Minibinder design against a Lachnospiraceae DUF1292 domain-containing protein

The starting design is a 68-residue minibinder: SLPDPFGERKRKGHRLDVEVEPLEEDPEEGWSLHLVYVYEYDENDRLVDTYVFLLFVDGNRYIVRRLN

Its target is a DUF1292 domain-containing protein from Lachnospiraceae, or possibly one domain of it: MDSNLIVLTDQDGNSVRFELLDIVEYKEDEYAVLYPADGGDDEPVHILRIISENLDVNEAEFEGLDDDELIDTIYQIFRERNDLDD

Predicted structure:
């Protein structure tokens, strides 16, 4: 993809546009760190597991996470890689 | 400081607008398929780009394909 723009649906059925901030590798899996593209400065990042990619057709498969400890771990790796202070 | 995820587009003053068209859904199987249009406008409200995505949702799994 020429842009980092990804569109997903929230639990209410609303479409939310995300920008891909980073891809984090952890224990042989890859995780997308996403930020709402229309979000202000205080929106939380969203973390999804990358299941597969097919670059021939610009396609990616993601899986939502429900493991708070895993989410926190990925978030801390993202922060360290990007030198963030919050 | 945080990375600025909206930086270049916000610095240019561009605005994005989203339109979703449902294509197909199966409530019994619990999946849905959407066609998603994202329109980018410059600071003079002129359309400068259009992004088209196919979005498949099945529970907590998502398949996204950019069509253009």
């Amino acid at each position: 993809m020429d842009s980092n723009l990804i569109v997903l649906t929230d639990q209410d059925g609303n479409s939310v546009r995300f920008e891909l901030l980073d891809i984090v590798e952890y224990k042989e899996d890859e995780y997308a760190v996403l930020y709402p593209a229309d979000g202000g400065d205080d929106e939380p990042v969203h973390i999804l597991r990358i299941i597969s990619e097919n670059l021939d057709v610009n396609e990616a498969e993601f899986e939502g996470l429900d493991d708070d400890e895993l989410i926190d771990t990925i978030y801390q790796i993202f922060r360290e890689r990007n030198d963030l202070d919050d | 400081s945080l990375p600025d995820p909206f930086g270049e587009r916000k610095r240019k003053g561009h605005r994005l607008d989203v339109e979703v068209e449902p294509l197909e859904e199966d409530p019994e199987e619990g999946w849905s398929l959407h066609l998603v249009y994202v329109y980018e406008y410059d600071e003079n409200d002129r359309l400068v780009d259009t992004y088209v995505f196919l979005l498949f949702v099945d529970g907590n799994r998502y398949i996204v394909r950019r069509l253009n």

All structures and binding outcomes here are computed predictions, not measurements.

The binder's fifth strand lies along a target strand, with binder Asn60, Tyr62, Val64 and Arg66 making backbone hydrogen bonds to target Gly64, Phe62, Ala60 and Asn58. Hydrophobic side chains on the binder's sheet cover target Leu5, Val7 and Leu8. Near the N-terminus, binder Pro5 and Phe6 rest on target Tyr35, and binder Arg9 forms a salt bridge with target Glu19. Each candidate is made by swapping residues in the template, the best binder design so far.

The first candidate combines Pro3Ala, Leu55Pro, Ile63Val and Val64Arg, and the predicted outcome is a large loss of binding. In the template, Leu55 covers target Leu8 and Val64 lies against target Phe62. The candidate cannot be placed reliably, so there are no new contacts to read. A proline within a strand and a charge at a hydrophobic contact are both plausible causes.

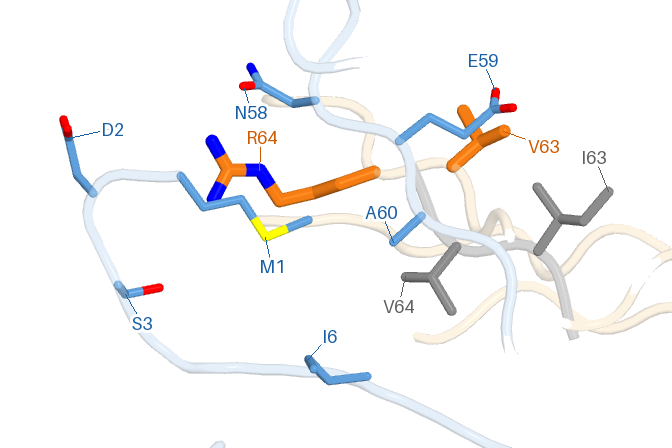
Val64Arg and Ile63Val laid onto the template's pose, with old side chains gray, new ones orange and target residues, including Asn58, Glu59 and Ala60, blue. Dashes in these pictures mark polar contacts in a single prediction; the discussion ignores those that don't recur across predictions.

Candidate Phe6Asp, Arg9Leu, Asn60Tyr and Arg65Tyr, predicted outcome: binder likely far looser than the template. No dependable complex emerges. The swaps remove the ring that meets target Tyr35 and the arginines that pair with target Glu19 and Glu59. Losing positive charge may be costly against so acidic a target, though the effects cannot be separated.

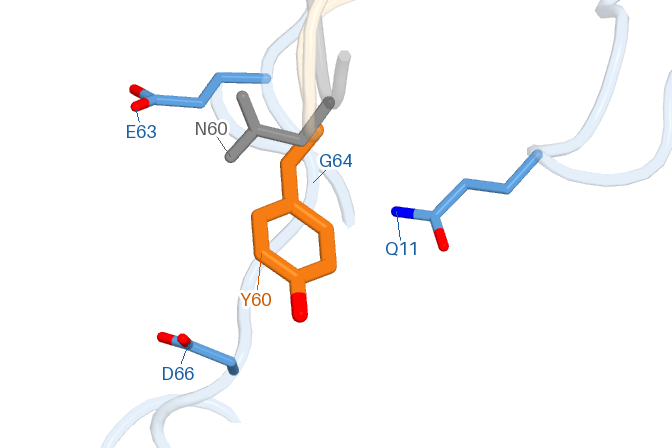
Asn60Tyr with target Gln11, Glu63, Gly64 and Asp66.

It would seem that Phe6Pro, Tyr62Phe and Val64Met together leave predicted affinity much lower. Binder Tyr62 and Val64 both lean on target Phe62 in the template, and a longer methionine might crowd that spot. With the new placement uncertain, this remains a guess.

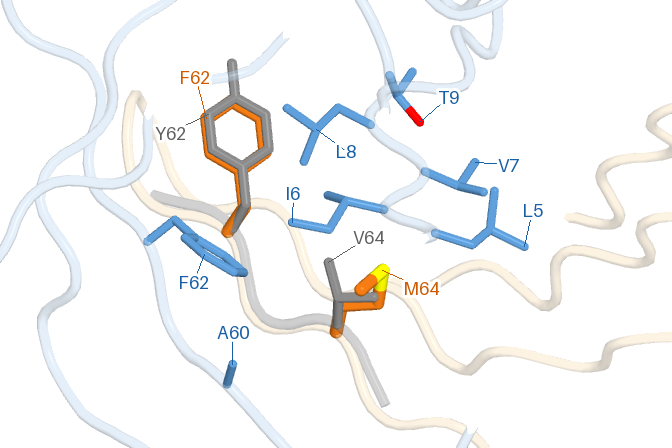
Val64Met and Tyr62Phe with target residues including Leu8, Ala60 and Phe62.

The predicted outcome of Lys10Leu is no real change in binding. The lysine, on the binder's first strand, only grazes target Gly39, and the leucine only grazes target Ala37. The binder shifts and its Tyr62 stops packing against target Phe62. The starting design remains the template.

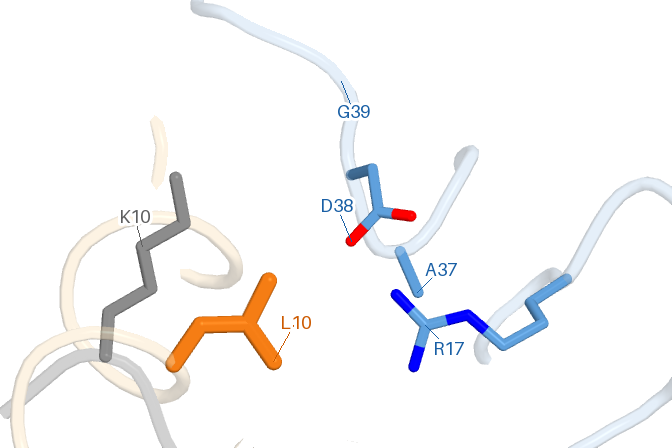
Lys10Leu with target Arg17, Ala37, Asp38 and Gly39.

Candidate Gly7Ile, Lys10Leu and Leu55Gln, predicted outcome: binder likely tighter than the template. The binder settles differently, giving up its N-terminal contacts with target Glu19, Leu21 and Tyr35. Positions 7 and 10, scarcely engaged before, now pair with the target's N-terminal strand: Ile7 bonds backbone to backbone with target Leu5, and Leu10 does so with target Ser3 while packing against Leu5. Gln55 keeps the old leucine's contact with target Leu8, and adds hydrogen bonds to the backbone of target Val7 and Thr9 and to the Thr9 side chain. An amide can satisfy polar groups along a strand as leucine cannot.

Lys10Leu alone makes little difference, so the gain presumably needs at least one of the other swaps. All three go into the new template.

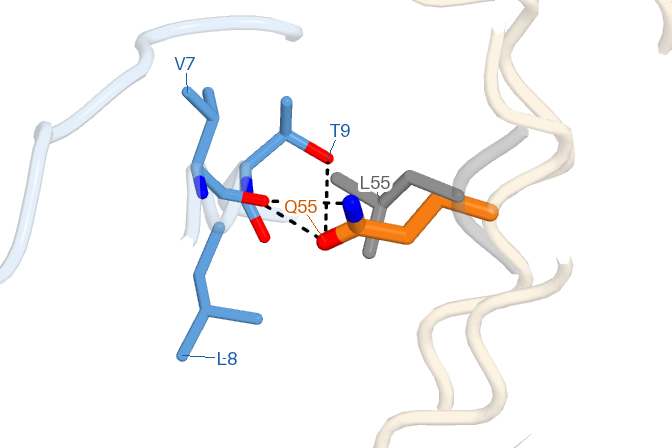
Leu55Gln with target Val7, Leu8 and Thr9.

It would seem that Val20Tyr leaves modelled affinity lower. On the second strand, the tyrosine meets the same target residues as the valine, Thr9 and Gly13. Binder His34 gains packing on Thr9, but the binder's N-terminal loop loses contacts with target Asn4, Glu53 and Asn58. The larger ring may nudge the binder out of position without finding a new partner.

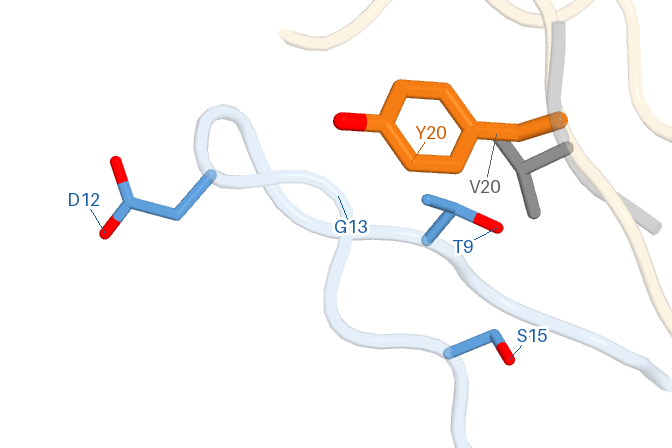
Val20Tyr with target Thr9, Asp12, Gly13 and Ser15.

The computed outcome of Glu8Val is a gain in binding. The glutamate hardly reaches target Ser3 and Asn4, whereas the valine makes a backbone hydrogen bond with target Leu5. The preceding loop also rearranges, bringing binder Ile7 against target Asn4 and binder Phe6 against target Ala60. Branched at its beta carbon, valine favors strand geometry and probably steadies the pairing; shedding a negative charge may help too. Val8 joins the template.

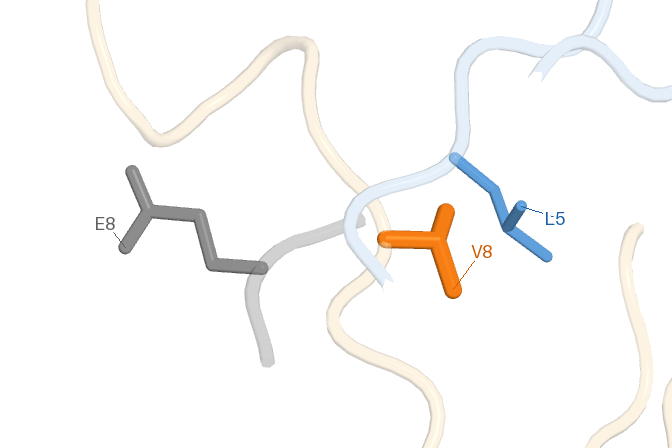
Glu8Val with target Leu5, the old binder laid onto the new pose.

Candidate Phe6Pro, Val8Arg, Gly59Met and Val64Ala, predicted outcome: binder likely much looser than the template. It has no trustworthy bound arrangement. The swaps remove the ring lying across target Asn58 to Ala60, replace the valine paired with target Leu5 and shorten the side chain touching target Phe62, so both strand pairings may suffer at once.

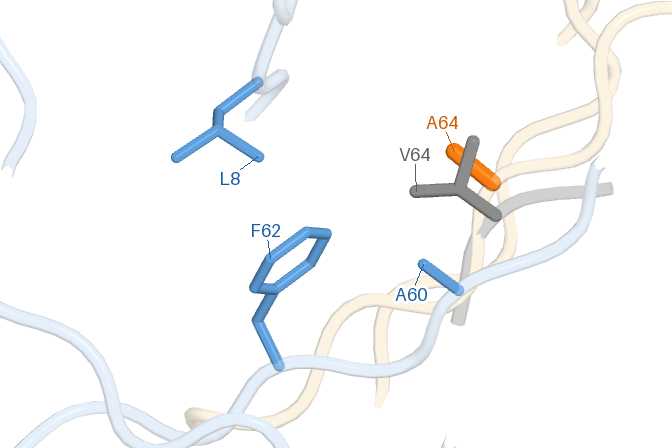
Val64Ala with target Leu8, Ala60 and Phe62.

It would seem that Asn60Asp leaves predicted affinity about where it was. This loop residue keeps its backbone pairing with target Gly64, but loses the side-chain hydrogen bond to it and puts a negative charge near target Glu63. New packing by binder Val57 on target Asp10 and binder Tyr62 on target Leu8 may compensate. The template keeps Asn60.

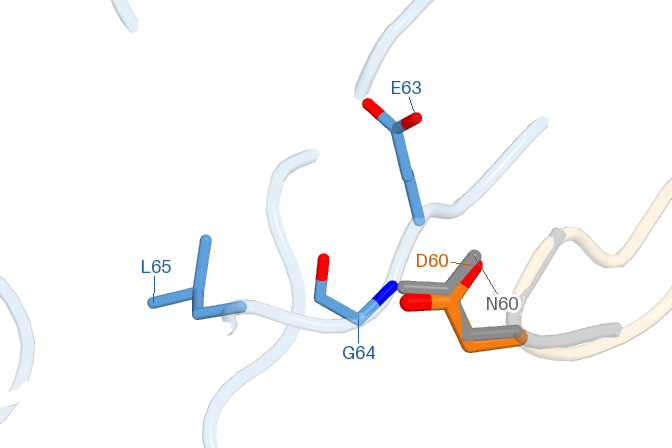
Asn60Asp with target Glu63, Gly64 and Leu65.

The expected outcome of Val8Ala, Glu25Asp and Ile63Val is a loss of binding. Contacts change little: Ala8 still bonds to target Leu5, Val63 still lies on target Glu59 and Glu61, and position 25 loses only a faint touch on target Gln11. Alanine's weaker preference for strands could be responsible, but that swap is not isolated here.

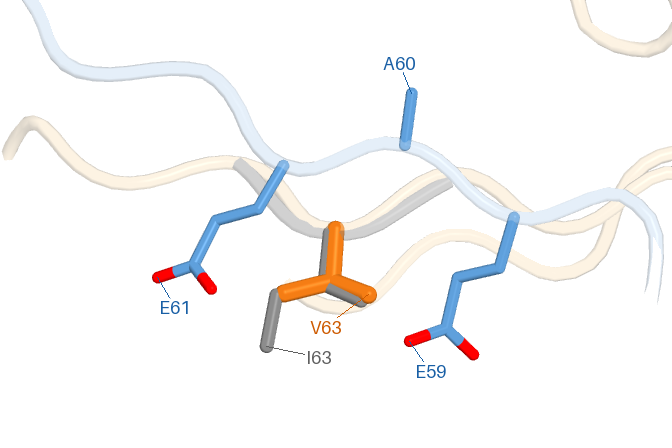
Ile63Val with target Glu59, Ala60 and Glu61.

Candidate Leu10Tyr, predicted outcome: binder likely looser than the template. Tyrosine retains the backbone bond to target Ser3 and the packing on target Leu5, and adds packing on Ser3. Binder Lys12 gains a backbone bond to target Met1, while binder Val38 comes away from target Val7. Perhaps the ring fits only at the expense of the neighboring hydrophobic patch.

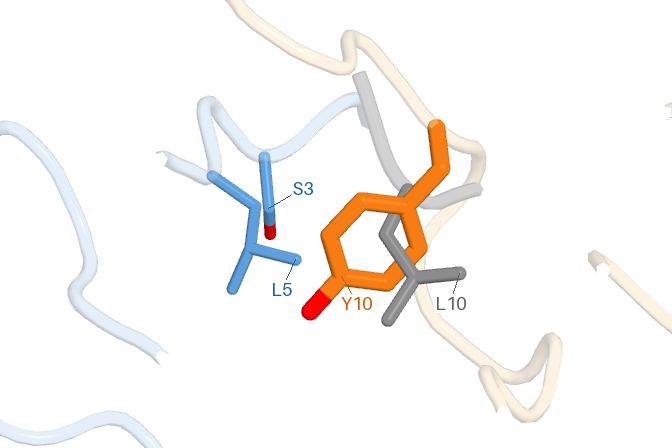
Leu10Tyr with target Ser3 and Leu5.

It would seem that Val8Phe leaves computed affinity lower. The backbone bond to target Leu5 survives, and the ring adds packing on target Leu5 and Val7. However, binder Val38 loses its contact with Val7, binder Gln55 its hydrogen bond to that residue's backbone, and binder His34 its hydrogen bond to target Thr9. The ring appears to win its contacts by displacing others.

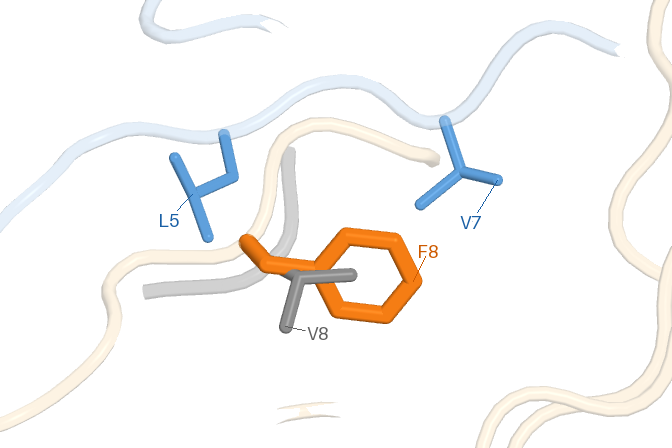
Val8Phe with target Leu5 and Val7.

The predicted outcome of Arg11Gln, Val57Asp and Ile63Leu is a large loss of binding. In the template, these positions respectively brush target Asp2, rest on target Gln11 and cover target Glu59 and Glu61. The candidate's position is too uncertain to interpret. A more negative binder with fewer beta-branched strand residues may suit this acidic target poorly.

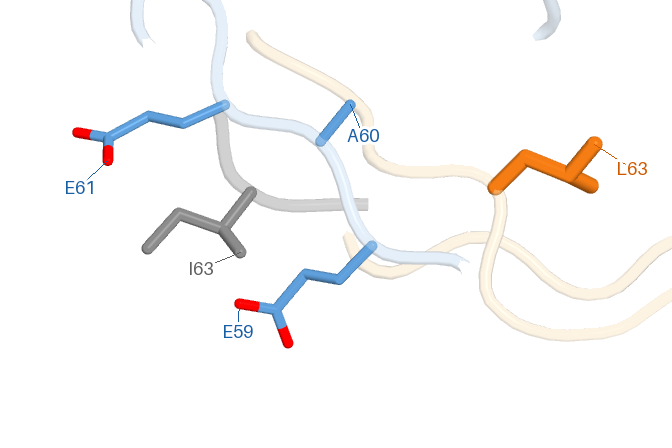
Ile63Leu laid onto the template's pose, with target Glu59, Ala60 and Glu61.

Candidate Pro3Tyr, Phe6Val, Gly59Gln and Asn60His, predicted outcome: binder likely tighter than the template. Where the proline only skims target Glu53, Tyr3 packs against target Ile23, Ile50 and Glu53 and hydrogen bonds to target Glu30. A ring tipped with a hydroxyl suits such a mixed surface. Val6 keeps the contact with target Ala60 and trades target Asn58 and Glu59 for the hydrophobic Phe62, while binder Tyr62 gains packing on target Leu8 and Leu48.

Gln59, like the glycine, hardly meets target Gln11, and His60 retains only the backbone pairing with target Gly64. The contacts point toward positions 3 and 6, but no swap can be credited alone. All four enter the template.

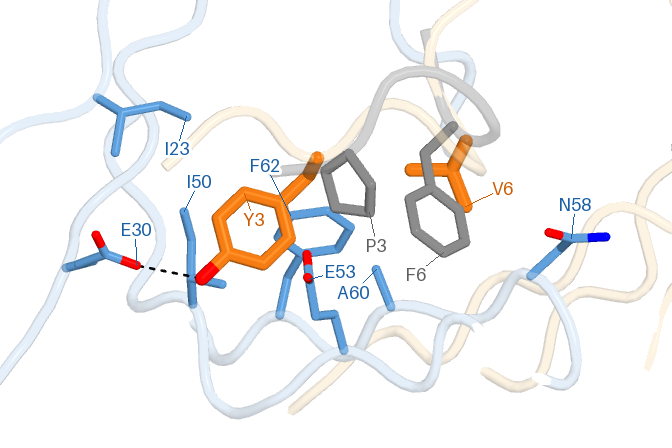
Phe6Val and Pro3Tyr with target residues including Ile23, Glu30, Ile50, Glu53, Ala60 and Phe62.

It would seem that Val20Ala leaves modelled affinity essentially unchanged. The valine's packing on target Thr9 fades to glancing contact, and binder His34 exchanges target Gln11 for Gly13. Taken with the tyrosine result, this suggests that position 20 contributes little packing and has limited room. Val20 stays.

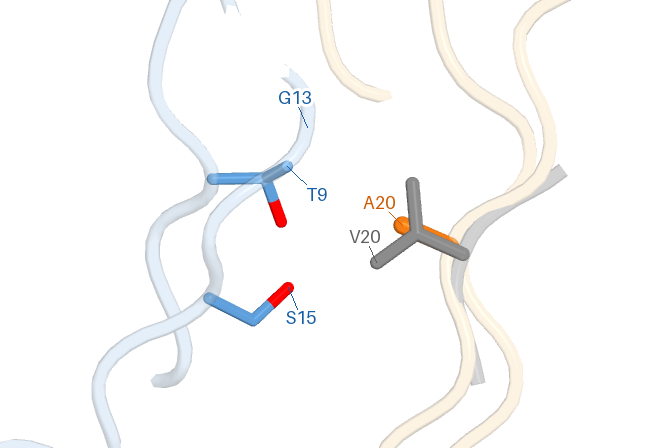
Val20Ala with target Thr9, Gly13 and Ser15.

The computed outcome of Leu16His is a loss of binding. Histidine touches target Leu5 and Arg17 as leucine does, and adds a hydrogen bond to Arg17. Meanwhile binder Ile7 loses target Ile6, and binder Val18 loses target Val7. A polar ring at the edge of this hydrophobic patch probably costs more than its hydrogen bond returns.

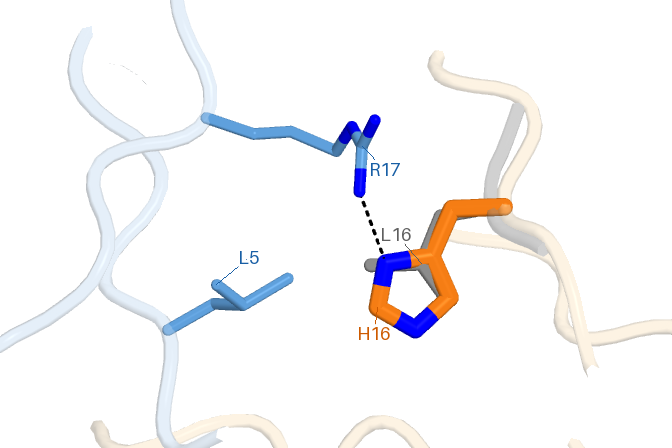
Leu16His with target Leu5 and Arg17.

Candidate Ser1Val, predicted outcome: binder likely looser than the template. The serine's backbone hydrogen bonds to target Glu30, while the valine holds no lasting contact. Binder Leu2 picks up target Ile23, but binder Val38 loses target Val7. A small polar residue may let the chain end sit closer to the glutamate.

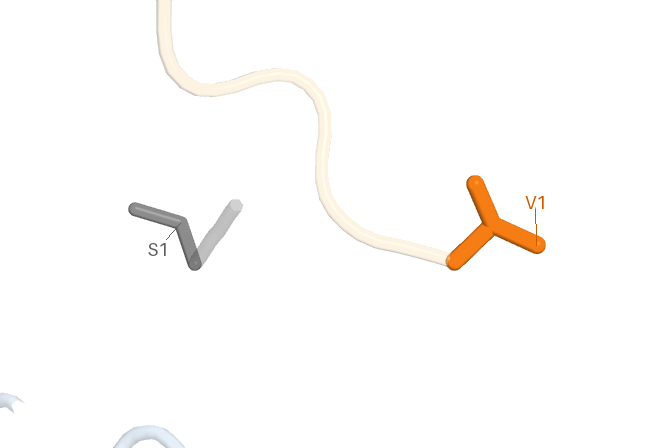
Ser1Val, the old binder laid onto the new pose, with no target residue near enough to draw.

The best design overall carries Pro3Tyr, Phe6Val, Gly7Ile, Glu8Val, Lys10Leu, Leu55Gln, Gly59Gln and Asn60His. It is predicted to bind far better than the starting design, through a confidently modelled interface.

Its sequence is: SLYDPVIVRLRKGHRLDVEVEPLEEDPEEGWSLHLVYVYEYDENDRLVDTYVFLQFVDQHRYIVRRLN

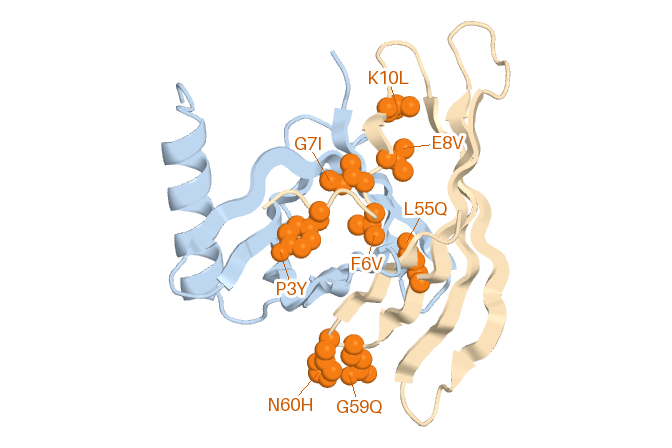
The whole final complex, with the target pale blue, the binder pale orange and side chains that differ from the start as orange spheres.

The predictions favor a binder that pairs its backbone with two target strands. Binder positions 60, 62, 64 and 66 run along target Gly64 to Asn58, supported by Tyr62 on target Leu8 and Leu48, beta-branched residues at 63 and 64, and arginines at 61 and 65 facing target Glu61 and Glu59. Binder positions 8 and 10 pair with target Leu5 and Ser3, where valine and leucine fare best among the residues tried.

Between these strands, the favored design covers target Leu5 and Val7 with aliphatic side chains at 16, 18 and 38, and offers glutamine at 55 to the backbone of target Val7 and Thr9. Its N-terminal loop has serine at 1 and tyrosine at 3 near target Glu30, with branched hydrophobic residues at 6 and 7. The support for positions 3, 6, 7 and 55 comes only from combined swaps.

The predictions argue against aromatic bulk at binder positions 8, 10 and 20, histidine at 16 and valine at 1. Every combination that alters Ile63 or Val64, introduces proline or removes an arginine also fares worse, although individual blame is uncertain. A new contact appears worth having only when the strand pairings and the packing between them hold.